# Mutating a minibinder against cobyrinate a,c-diamide synthase

The target was the GATase cobBQ-type domain of cobyrinate a,c-diamide synthase from Methanosarcina barkeri.

Target sequence: KIGVALDEAFNFYYRDNIDLLNLAGAEIVYFSPVKDASLPEVDGLYIGGGYPELFAAELEANESMRQDIKKASAAGMPIYAECGGLMYLTEKISTGVPGKGTYHDASMPESTYSMVGALPGHTIMGQTRVVSYNIGTLNKDCLLGKKYNSFKGHEFHHSEIREIPEDAEFAITLSRGTGIKNGMDGLISGNTLGSYAHLHGVAYRE

Starting binder sequence: SLEEEARRVRREIRELRERVERYLKTGVTAEALNEVLLKYNELAERTFYLGPADMEEFFEMLGDISYMISKLIYRLKKANQ

Backbone model:
């Protein structure tokens, strides 16, 4: 069983990726980080893209869900997150630039909200945007596959992740795209992997 | 053909942009927003099967639409409060 986040905050999934999970024999169980109090009984998580910054207050308020995910990560559950999902798994999200509001709507409050904290870092919503299709390669074996497997994807984000430890581990080297840091993507903590890139045609394996 | 699919995807991206622009003026229902999100995801996925120049152009266009969609989402959220 694979838990897939699907609600108003998390809504972007390639159909091909969902189809690959089904073909591999996964039973997909949808859950809502915004609304549900706890994780369903599952063996792994897939948290896709979306607009978590628009629901940061609700996600912060749903402490029981955040703690369930953090505990699952600490227990070694395979967790894969893309873009919005990556931002949700970091320690906190700041929704504006001091004195400038947010890029989504000037009327949104500027604030910092606690998130899951399964991955290190502080997501900062910024004024500039990154839009690119990605070409990348796994630089080590991980939950996405074997070293040297390559992929295409795309990234679209108005955020960056700061306060990442110098010894942080990244699974993806991008030959095209921006990623998280220095052309690297796929931030790892244990069996939790988060990327800015939305990876196309990647089979998630438990 | 690849060229025909690229023309279709470009047209559908433009149509989606125009639809989102209209919703920004008139407001949007949750059902209509869901249809926009599904179409956005479909077009993004179809773009991967095109050549590199089209992928670069079309993901840029889709990025502009994603920004506008974020505004629709926020406005619908505020309207429901």
């Amino acid at each position: 069983k694979i838990g897939v986040a699907l609600d108003e905050a998390f809504n972007f999934y390639y159909r091909d990726n969902i189809d690959l999970l089904n073909l591999a024999g996964a039973e997909i169980v949808y859950f809502s980080p915004v609304k549900d109090a706890s994780l369903p009984e599952v063996d792994g998580l897939y948290i896709g893209g979306g607009y978590p910054e628009l629901f940061a207050a609700e996600l912060e308020a749903n402490e029981s869900m955040r703690q369930d995910i953090k505990k699952a990560s600490a227990a070694g559950m395979p967790i894969y997150a893309e873009c919005g999902g990556l931002m949700y798994l970091t320690e906190k999200i700041s929704t504006g630039v001091p004195g400038k509001g947010t890029y989504h709507d000037a009327s949104m409050p500027e604030s910092t909200y606690s998130m899951v904290g399964a991955l290190p870092g502080h997501t900062i919503m910024g004024q500039t945007r990154v839009v690119s299709y990605n070409i990348g390669t796994l630089n080590k074996d991980c939950l996405l596959g074997k070293k040297y497997n390559s992929f295409k994807g795309h990234e679209f984000h108005h955020s960056e992740i700061r306060e990442i430890p110098e010894d942080a581990e990244f699974a993806i080297t991008l030959s095209r795209g921006t990623g998280i840091k220095n052309g690297m993507d796929g931030l790892i903590s244990g069996n939790t992997l988060g990327s800015y890139a939305h990876l196309h045609g990647v089979a998630y394996r438990e | 053909s690849l060229e025909e699919e690229a023309r279709r995807v470009r047209r559908e991206i433009r149509e989606l942009r125009e639809r989102v622009e209209r919703y920004l003026k008139t407001g949007v229902t949750a059902e209509a927003l869901n249809e926009v999100l599904l179409k956005y995801n479909e077009l993004a996925e179809r773009t991967f099967y095109l050549g590199p120049a089209d992928m670069e152009e079309f993901f840029e266009m889709l990025g502009d639409i994603s920004y506008m969609i974020s505004k629709l989402i926020y406005r619908l959220k505020k309207a429901n409060q």

All structures and binding effects here were predicted rather than measured, so they may be mistaken.

## The target's Asp16 patch and Phe55 edge

The first variant, E45V+Y49S+S70L, scored below the starting design. Binder Glu45 had hydrogen-bonded to target His200 and the backbone of Arg15 and Asp16, whereas valine touched only Tyr14. Serine lost binder Tyr49's contacts with target Asp16 and His200, and binder Leu70 traded a hydrogen bond to target His104 for other packing. The lost polar contacts probably hurt, though no mutation was isolated.

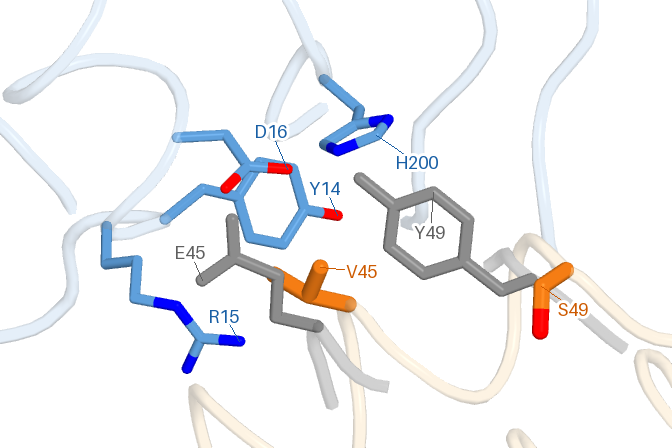
E45V and Y49S beside target Tyr14, Arg15, Asp16 and His200, with old side chains gray, new ones orange and target residues blue. These views use one predicted model apiece and draw its polar contacts as dashes; only those that persist from model to model count as bonds in the text.

Predicted affinity also fell with E45N+S66L+K77N. The shorter binder Asn45 hydrogen-bonded to target Asp16 and His200 but no longer reached Arg15. Binder Leu66 added contact with target Phe12, while binder Asn77 lacked lysine's salt bridge to target Glu58. Reduced reach, lost charge or both may have mattered.

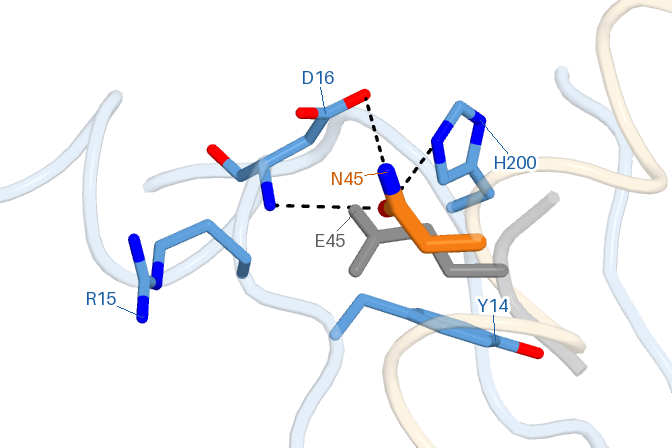
E45N beside target Tyr14, Arg15, Asp16 and His200.

## Target Arg129 and the surrounding surface

On its own, D64Q was predicted to destabilize the complex. Binder Asp64 had formed a salt bridge with target Arg129, whereas neutral glutamine only grazed Arg129 and Tyr103. This suggested that the negative charge was useful here.

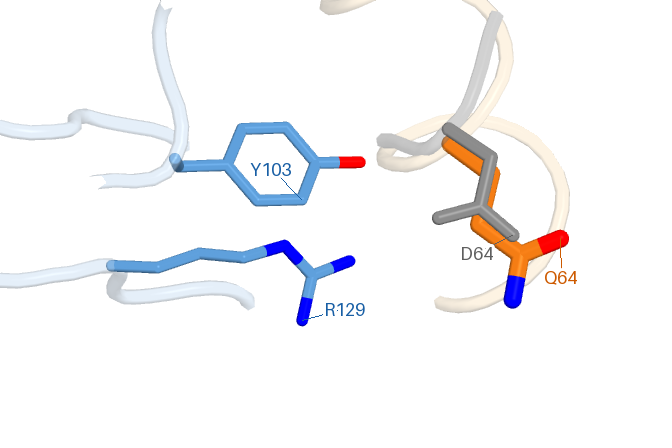
D64Q near target Tyr103 and Arg129.

Y40H+R75K+K77Y scored about level with the start, which remained the running best. Binder residue 40 shifted from target Phe12 to Phe156, and position 75 had no lasting contact either way. Binder Tyr77 lay against target Glu8 and Phe55, giving up the Glu58 salt bridge. A new bridge from binder Lys71 to target Asp105 may have compensated.

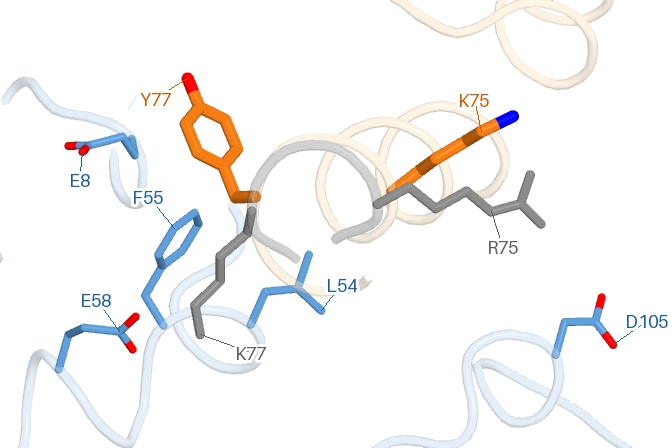
K77Y and R75K with target Glu8, Leu54, Phe55, Glu58 and Asp105.

The predicted effect of G63A+Y67D was positive, and this variant became the running best. The methyl group of binder Ala63 met target Arg129, Val131 and Phe156, which glycine had hardly reached. Binder Asp67 kept tyrosine's contact with target Tyr103 and added a salt bridge to Arg129 and a hydrogen bond to His158, both natural partners for a carboxylate. Either mutation could have accounted for the gain.

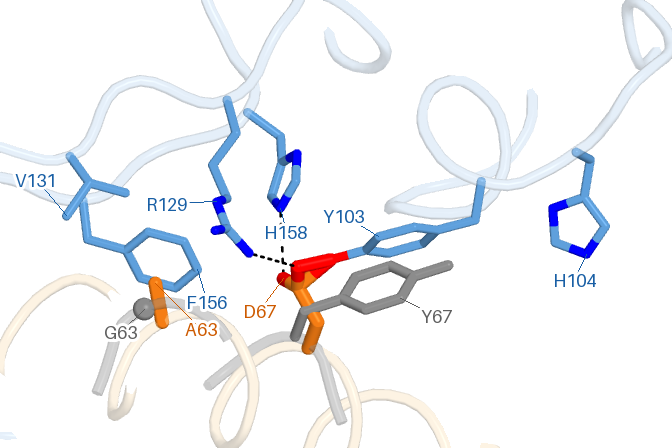
Y67D and G63A among target Tyr103, Arg129, Val131, Phe156 and His158.

The reversion A63G left predicted affinity essentially unchanged. Glycine lost alanine's packing but made a backbone hydrogen bond to target Arg129. Because binder Asp67 was still present, this pointed to Y67D as the main source of the earlier gain. The running best kept Ala63.

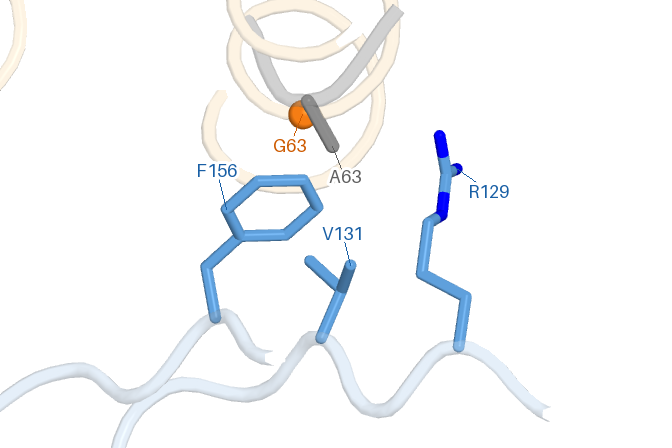
A63G beside target Arg129, Val131 and Phe156.

L37S+E56R+D67M scored below the running best. Binder Met67 rested against target Tyr103, His104 and Phe156, without aspartate's bonds to Arg129 and His158. Binder Arg56 replaced a salt bridge to target Arg176 with a like-charge pairing, and binder Ser37 nearly lost touch with target Asn11. Removing acids from beside both arginines was the likely cost.

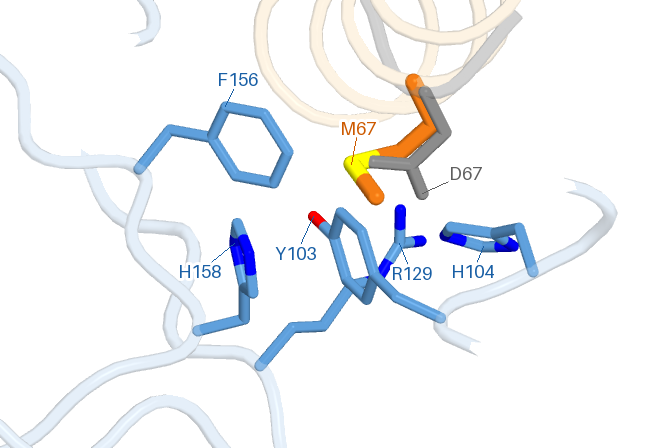
D67M among target Tyr103, His104, Arg129, Phe156 and His158.

With D67Y alone, predicted affinity fell. The restored tyrosine lay along target Thr102, Tyr103 and His104 and hydrogen-bonded to His104, but the links to Arg129 and His158 were gone. Broader contact with that loop apparently could not replace a well-placed charge.

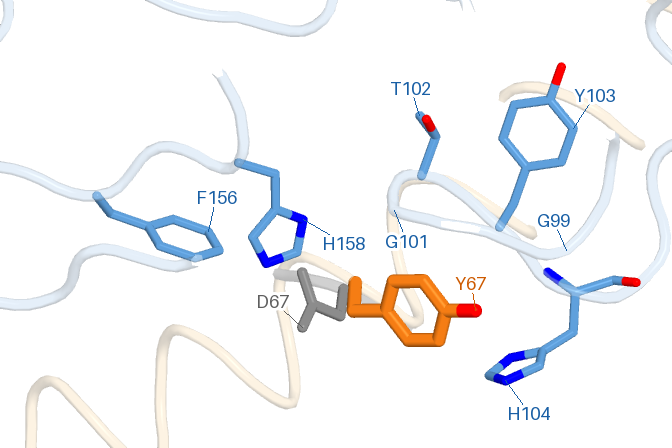
D67Y near target Thr102, Tyr103, His104, Phe156 and His158.

## Around target Phe12, Phe55 and Phe156

N41I+K77W had a negative predicted effect. Binder Ile41 still touched target Phe12 but could not make asparagine's hydrogen bond to the Asn11 backbone. Binder Trp77 stayed against target Phe55, exchanged the Glu58 salt bridge for a hydrogen bond and lost the bond to the Leu54 backbone. Either site could have been responsible.

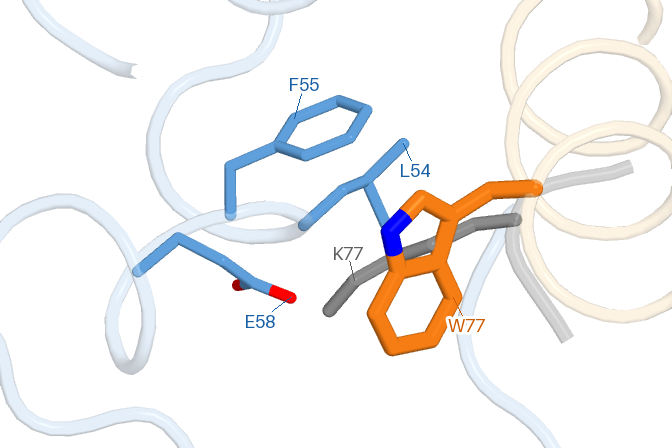
K77W beside target Leu54, Phe55 and Glu58.

M55I+A63E scored far below the running best. Binder Ile55 contacted target Tyr133, as methionine had. Binder Glu63 sat against target Val131 and Phe156 without pairing with Arg129, and binder Glu60 lost its own bridge to that arginine. An unpaired charge on a hydrophobic surface was a plausible cause, although A63E was not tested alone.

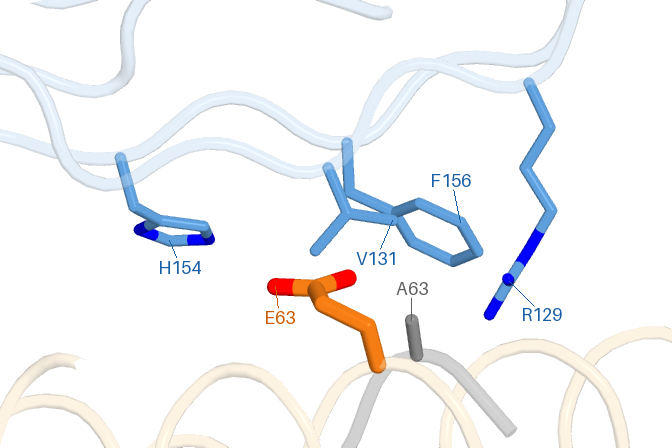
A63E among target Arg129, Val131, His154 and Phe156.

The predicted effect of N41V+S66M was roughly neutral, and neither mutation was kept. Binder Val41 lost the hydrogen bond to target Asn11 but touched Tyr14 as well as Phe12. Binder Met66 replaced serine's side-chain hydrogen bond to target Tyr51 with packing and a backbone bond. The added contacts may have balanced the losses.

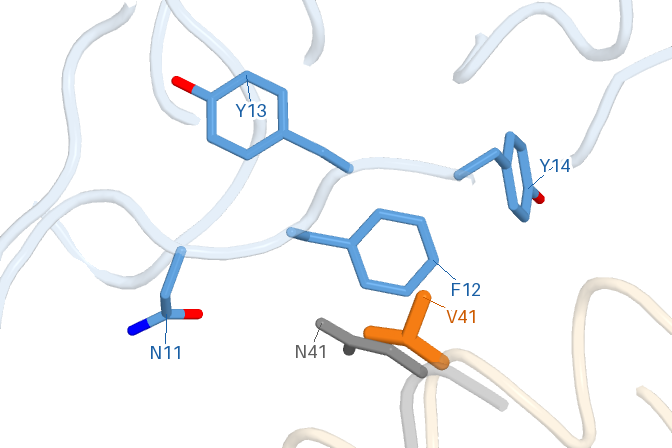
N41V beside target Asn11, Phe12, Tyr13 and Tyr14.

## The target's His154 strand and nearby loops

F59T was predicted to stabilize the complex and was carried forward. Binder Phe59 had leaned on target Tyr133 and His154, whereas threonine touched Ser132 and hydrogen-bonded to His154. Binder Thr47 also gained a bond to that histidine, though binder Glu60 lost its bridge to target Arg129. A smaller, polar side chain seemed to suit this spot better than a ring.

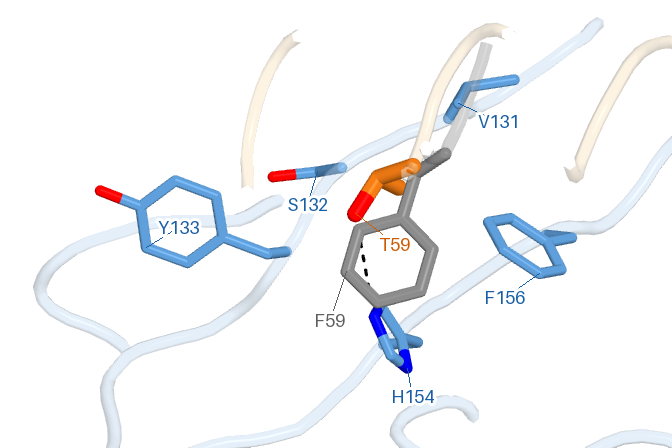
F59T among target Val131, Ser132, Tyr133, His154 and Phe156.

Predicted affinity rose slightly with L37N+E45Q+F48M, making it the running best. Binder Gln45 kept the hydrogen bonds to the backbone of target Arg15 and Asp16, lost His200, and bonded to the Asp16 side chain where glutamate had faced a like charge. Binder Met48 retained phenylalanine's contacts with target Tyr14, Gly153 and His200, while binder Asn37 only brushed target Asn11.

Relief of repulsion may have helped, but the mutations were not separated. The bridge from binder Glu60 to target Arg129 also returned, and both binder threonines lost their bonds to target His154, which suggested those bonds were dispensable.

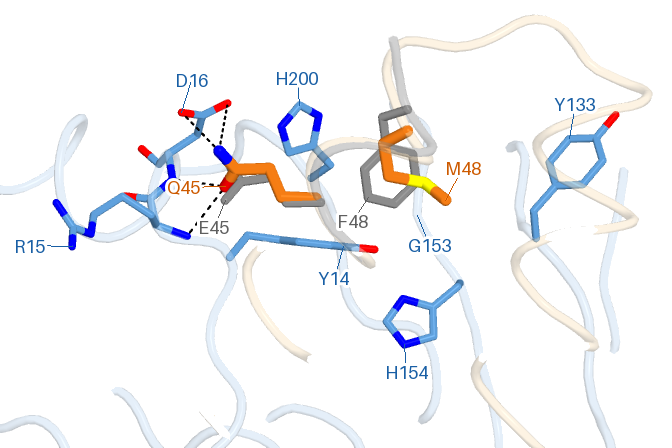
E45Q and F48M with target Tyr14, Arg15, Asp16, Gly153, His154 and His200.

E42D+S70R made no appreciable difference to predicted affinity and was not kept. Binder position 42 made no stable contact before or after. Binder Arg70 reached beyond target Tyr51 to form a salt bridge with Glu53, but binder Tyr74 lost contact with target Asp105 and Met108, perhaps cancelling any benefit.

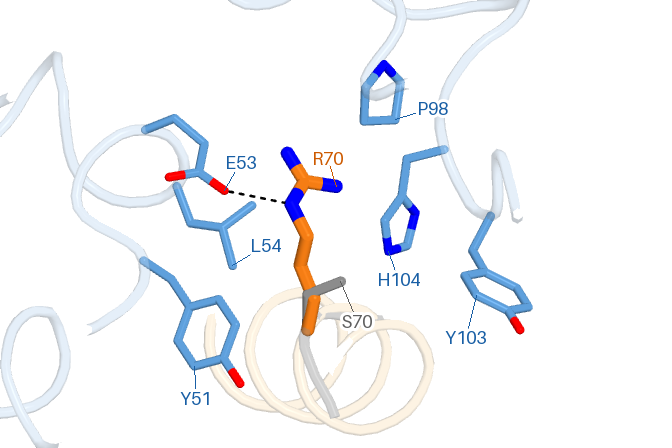
S70R among target Tyr51, Glu53, Leu54, Pro98 and Tyr103.

M48T+D67L was predicted to destabilize the complex. Binder Thr48 gained a hydrogen bond to target His200 but lost Lys152 and Gly153. Binder Leu67 touched only target His104, giving up Arg129, Phe156 and His158. This fitted the other replacements of binder Asp67, though M48T may have contributed.

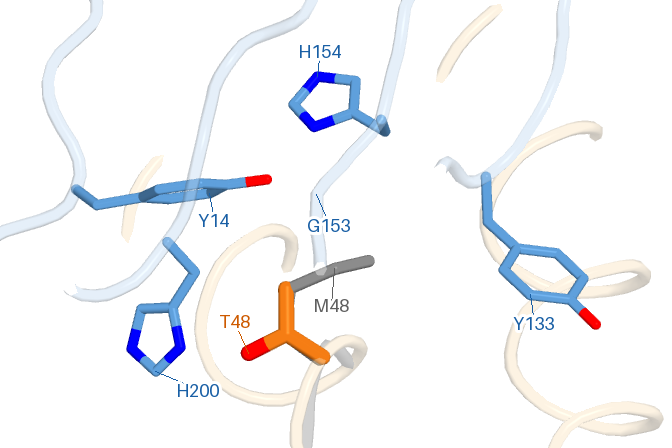
M48T near target Tyr14, Tyr133, Gly153, His154 and His200.

## The whole interface

The best design carried L37N+E45Q+F48M+F59T+G63A+Y67D and scored far above the start.

Final binder sequence: SLEEEARRVRREIRELRERVERYLKTGVTAEALNEVNLKYNELAQRTMYLGPADMEEFTEMLADISDMISKLIYRLKKANQ

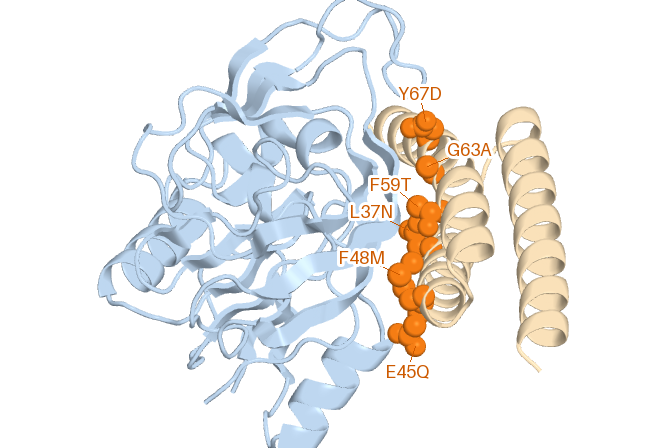
The final complex, with the target pale blue, the binder pale orange and side chains that differ from the start as orange spheres.

The predictions favored acidic binder residues around target Arg129. Single mutations supported binder Asp64 and Asp67, and Glu60 joined them in the final model. At binder position 59, threonine was preferred to phenylalanine. Position 63, facing target Val131 and Phe156, accepted either alanine or glycine.

Combined mutations gave weaker support for a long, neutral hydrogen-bonding residue at binder position 45 and tyrosine at 49, both beside target Asp16, and for a sizeable hydrophobic residue at 48. Binder Glu56 and Lys77 supplied salt bridges to target Arg176 and Glu58, although one variant tolerated Tyr77. Binder Ile69, Ile73 and Tyr74 covered the surface around target Tyr51, Leu54 and Phe55 but were never varied.

The predictions argued against hydrophobic or aromatic replacements for binder Asp67 and against neutralizing Asp64. Less certainly, they disfavored glutamate at binder position 63, a positive charge at 56 and shorter side chains at 45.